# Side-chain replacements in a nanobody against a Sphingobium DUF3168 protein

The target is a DUF3168 domain-containing protein from Sphingobium.

Target sequence: MSGAVAVRGAILAALREDAALMALVNLVADGERMKASPPWLLVGDPTGTGWGARGVDGLALRQPLLLTVRSDDSARMASVLERIDSVLRAMEGDLGAWRITSLHRARTSIAHGRTAWRASLDYAVRIARLH

Starting nanobody, numbered sequentially along the chain: QVQLVESGGGLVQPGGSLRLSCAASGFTFDSWIRIVMGWFRQAPGQGLEAVAAIDLRSGSTYYADSVKGRFTISRDNSKNTLYLQMNSLRAEDTAVYYCAADWYTKSLPPEYFDYWGQGTLVTVSS

All structures and outcomes described here are computed predictions, not laboratory measurements.

1. The first design makes the replacements I33F and K106P in the starting nanobody, the initial reference, where I33 rests against target S120 and K106 against target E32. The pair is predicted to diminish binding greatly, and no reliable complex emerges. A bulky ring might crowd position 33, or proline might distort the CDR3 loop.

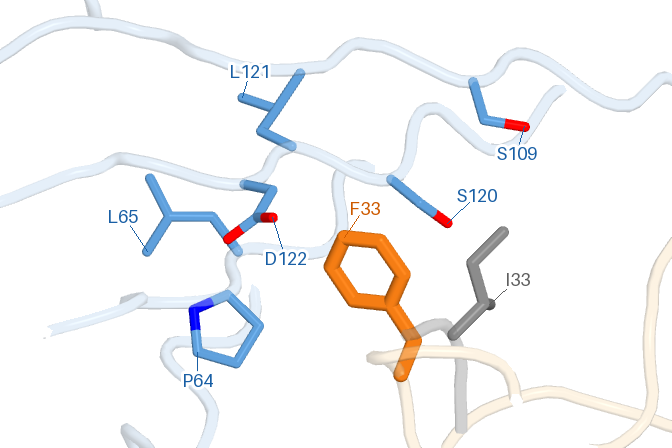
I33F near target P64, S109, S120 and D122, with the old side chain gray, the new one orange and target residues blue. These views use one predicted model apiece and draw its polar contacts as dashes; only those that persist from model to model count as bonds in the text.

2. T105P and Y115E both alter CDR3. T105 has no lasting contact, while Y115 lies against target G113 and R118, hydrogen-bonding to R118 and the A116 backbone. This design is superior by the score and becomes the reference. E115 forms a salt bridge with target R118 and a hydrogen bond to the R114 backbone, and P105 grazes target R33. Binder Y112 now meets R33 too, although binder D102 loses its bridge to R118. Charge pairing plausibly helps, but so might a loop stiffened by proline.

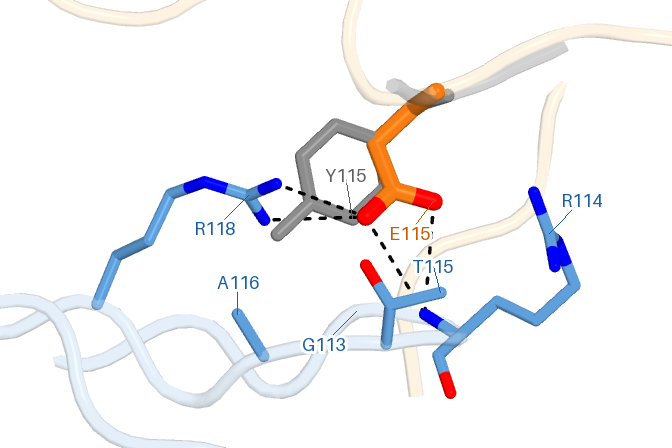
Y115E beside target G113, R114, A116 and R118.

3. W32F and W103F shrink two aromatic rings. W32, in CDR1, spans target R107 to S109 and S120 to D122, while W103 contacts target L66 and R118. Predicted binding diminishes sharply, and the nanobody cannot be placed with confidence. Phenylalanine may cover too little of these strands at either position.

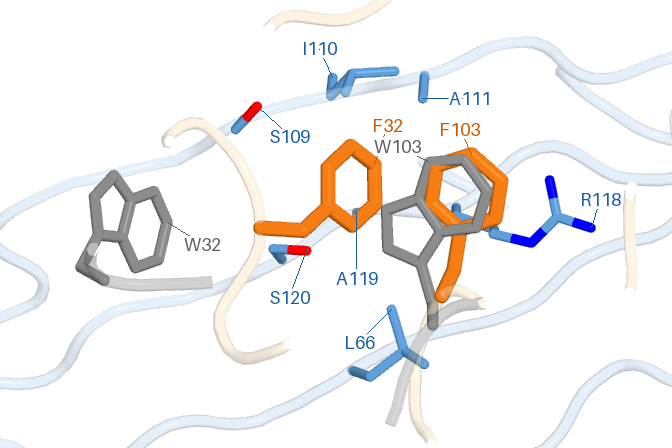
W32F and W103F overlaid on the reference pose, near target L66, S109, R118 and S120.

4. The next design combines W32T, W103V and P105E, replacing both strand-facing tryptophans and the proline that brushes target R33. By the score it is far inferior, with no dependable binding arrangement. Short, branched side chains probably cannot supply the broad surface of an indole ring, though P105E may contribute.

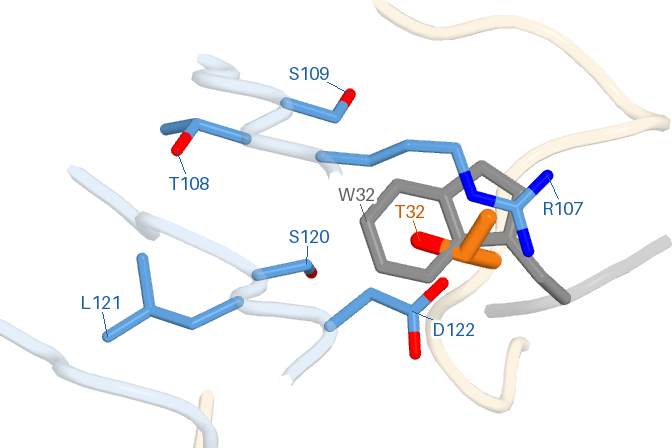
W32T overlaid on the reference pose, with target R107 to S109 and S120 to D122.

5. D30E and P105L change residues that only skim the target, at S109 and R33 respectively. Together they are predicted to diminish binding severely, and the pose becomes uncertain. Such light contacts do not explain the loss; altered loop shape is one possibility.

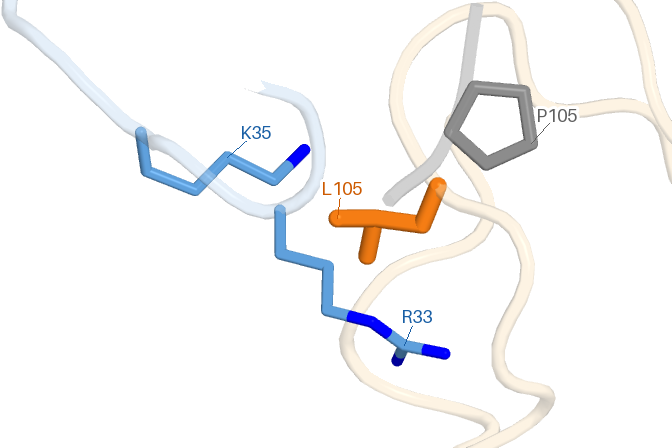
P105L beside target R33 and K35.

6. Y104F removes a hydroxyl from a ring lying on target L42, P64 and L66, and Y112E replaces a tyrosine touching target R33. The design is about level by the score, so neither replacement is kept. F104 retains the ring's partners and adds target L65, while E112 makes no steady contact. Unless the effects cancel, both the hydroxyl at 104 and the ring at 112 seem dispensable here.

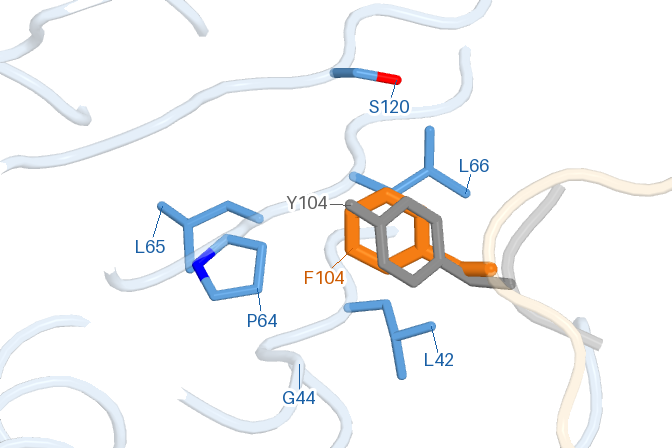
Y104F among target L42, P64, L65 and L66.

7. G26V, P105A and Y112I come together. G26 lightly touches target I110 and A111, P105 grazes target R33, and Y112 leans on that same arginine. The result is much inferior by the score and lacks a trustworthy pose. Replacing glycine or proline changes backbone preferences, which could reshape either loop.

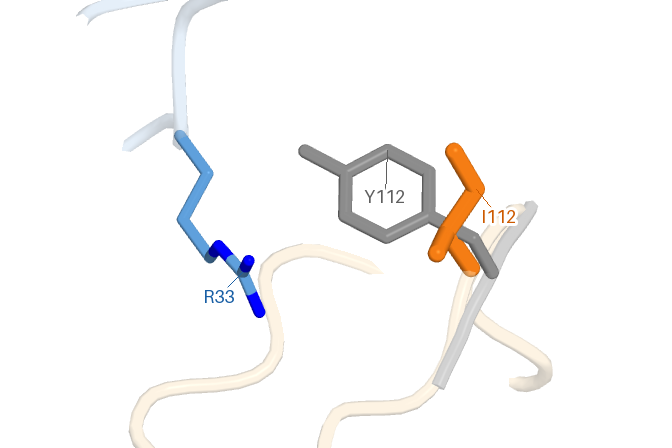
Y112I overlaid on the reference pose, next to target R33.

8. W32Y is paired with Y104A. The tryptophan bridges the target strands around S109 and S120, and the tyrosine covers target L42, P64 and L66. Modelled binding diminishes steeply, leaving no convincing complex. Alanine would probably leave that hydrophobic patch uncovered, and tyrosine may be too small for position 32.

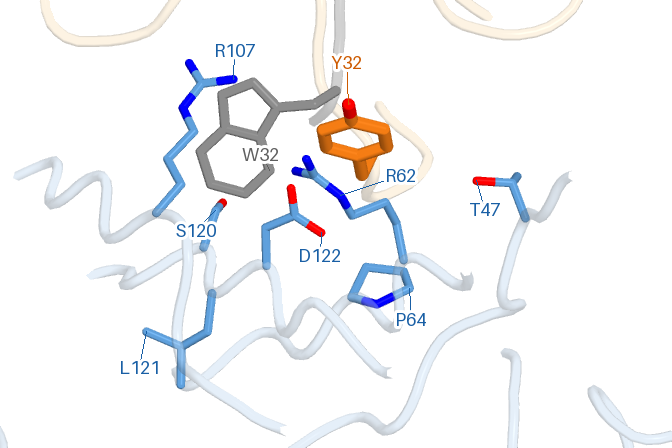
W32Y near target R62, P64, R107, S120 and D122.

9. W32Y appears again, now with Y104S and P105I, affecting the same two aromatic contacts and the light touch on target R33. The score rates this design far inferior, and its placement is unresolved. Small, polar serine seems a poor partner for leucines, but its effect cannot be separated from the others.

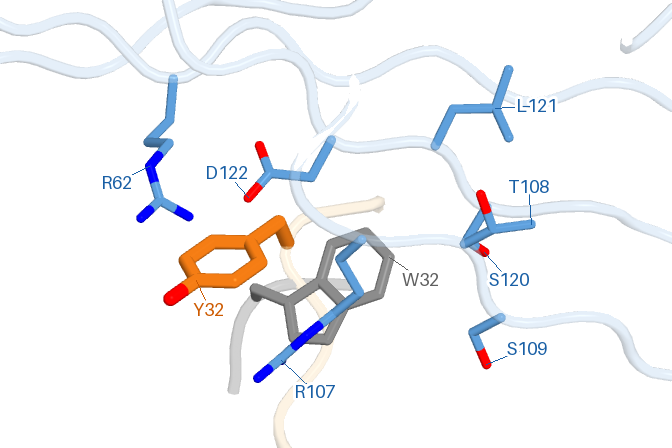
W32Y with target R107 to S109 and S120 to D122.

10. W103F and Y104F trim the rings that share target L66, while E115Y returns the glutamate paired with target R118 to tyrosine. The combination is predicted to diminish binding markedly, and no reliable pose results. Because Y104F is tolerated in design 6, suspicion falls on the smaller ring at 103 and the missing charge at 115.

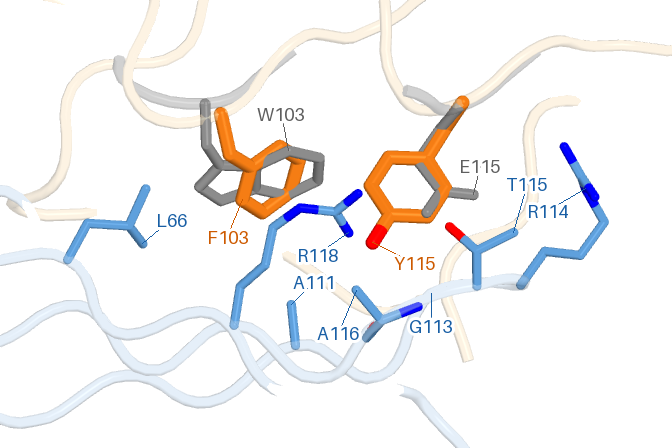
E115Y and W103F overlaid on the reference pose, near target L66, G113, R114 and R118.

11. K106Y, P109D and Y112E make CDR3 more negative. K106 contacts target E32, P109 has no stable partner, and Y112 rests on target R33. This set is predicted to boost binding, and all three replacements enter the reference. Y106 lies against target E32, while neither new acid holds a contact. Elsewhere, binder D102 regains its salt bridge to target R118, binder I33 reaches target P64, and binder D114 trades a bridge with target R33 for a hydrogen bond to target T115. The loop may sit better on this arginine-rich surface, but no single replacement can be credited.

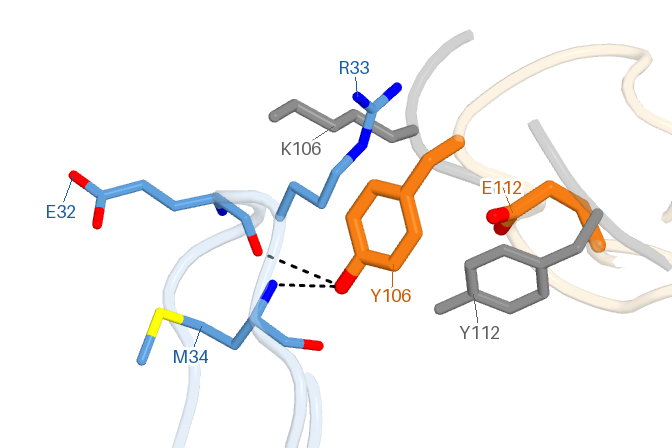
K106Y and Y112E beside target E32, R33 and M34.

12. F27I, Y104F and Y106V are applied to the new reference. There F27 brushes target A111, Y104 covers target L42, G44 and L66, and Y106 meets target E32. The design proves far inferior by the score. I27 has no steady contact, F104 keeps only the leucines, and V106 touches target R33 instead of E32. Given design 6, losing the ring at 27 or 106 is the likelier cause.

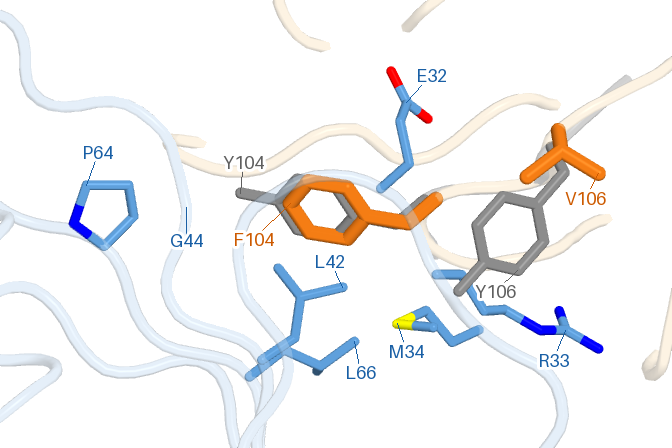
Y104F and Y106V with target E32, R33, L42, G44 and L66.

13. R57N, W103Q and Y106Q introduce three amides. R57, in CDR2, skims target D45 and P64; W103 sits on target L66 and R118, and Y106 on target E32. Binding is predicted to diminish substantially. Q106 keeps E32 and hydrogen-bonds to its backbone, but N57 disengages, Q103 retains only L66, and binder E115 loses its salt bridge. The tryptophan may help position target R118 for its acidic partners.

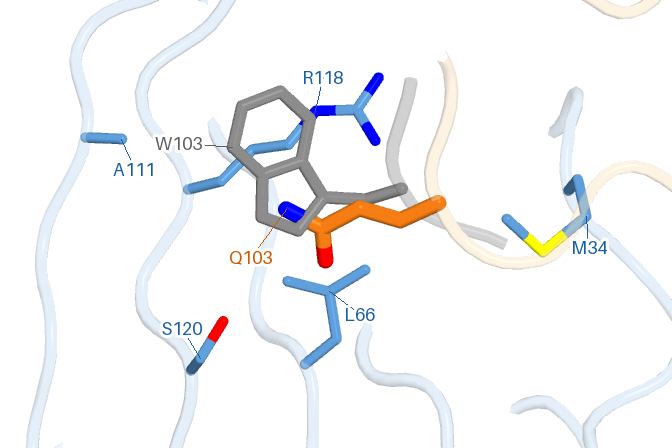
W103Q near target L66, A111 and R118.

14. R57H and W103V revisit the arginine near target D45 and the tryptophan on target L66 and R118. This design is greatly inferior by the score, without a well-defined complex. Valine is probably too short to span both partners, although histidine may also play a part.

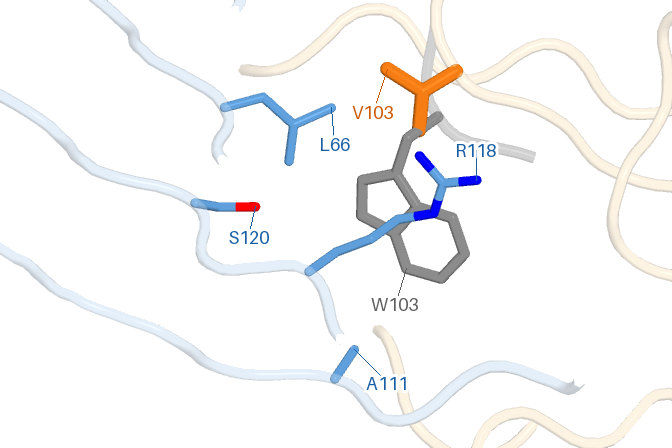
W103V among target L66, A111, R118 and S120.

15. W103F and Y106F keep aromatic rings at the positions facing target L66 and R118, and target E32, respectively. Predicted binding diminishes by a wide margin. Both phenylalanines preserve those contacts, though binder W32 loses target T108 and binder I33 loses target P64. These modest shifts hardly explain so large a drop; the full indole or the tyrosine hydroxyl may matter.

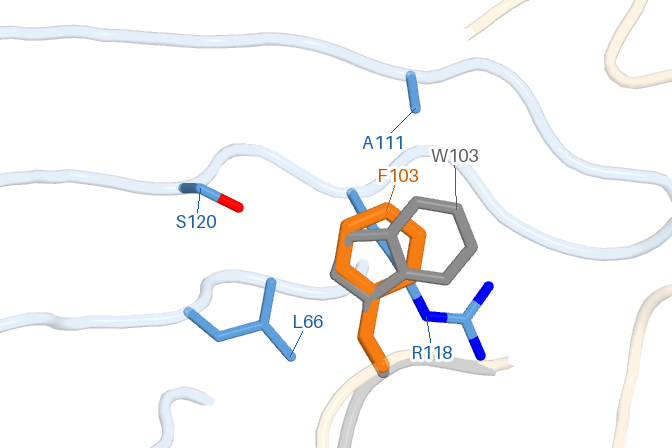
W103F among target L66, A111, R118 and S120.

Design 11 is the best overall, carrying T105P, K106Y, P109D, Y112E and Y115E. It is far superior to the start by the score, and its interface is predicted with confidence.

Final sequence: QVQLVESGGGLVQPGGSLRLSCAASGFTFDSWIRIVMGWFRQAPGQGLEAVAAIDLRSGSTYYADSVKGRFTISRDNSKNTLYLQMNSLRAEDTAVYYCAADWYPYSLDPEEFDEWGQGTLVTVSS

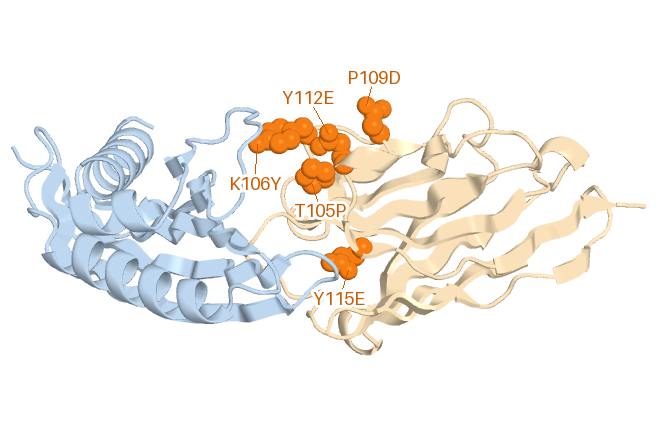
The final complex, with the target pale blue, the nanobody pale orange and side chains that differ from the start as orange spheres.

The predictions favor a binder that lays large aromatic side chains across the target's strands: W32 over target R107 to S109 and S120 to D122, W103 on target L66 and R118, and Y104, or possibly phenylalanine, on target L42 and L66. They also favor acids around target R118, supplied by binder D102, D114 and E115. In support, binder I33 meets target P64 and S120, binder Y106 rests on target E32, and the backbone of binder V2 pairs with that of target H112.

The changes to avoid are shrinking either tryptophan, removing the ring at 104, and replacing P105 or Y106. Every design that does so is predicted to bind far more weakly, though each carries several replacements, so the weight of any one position remains an inference.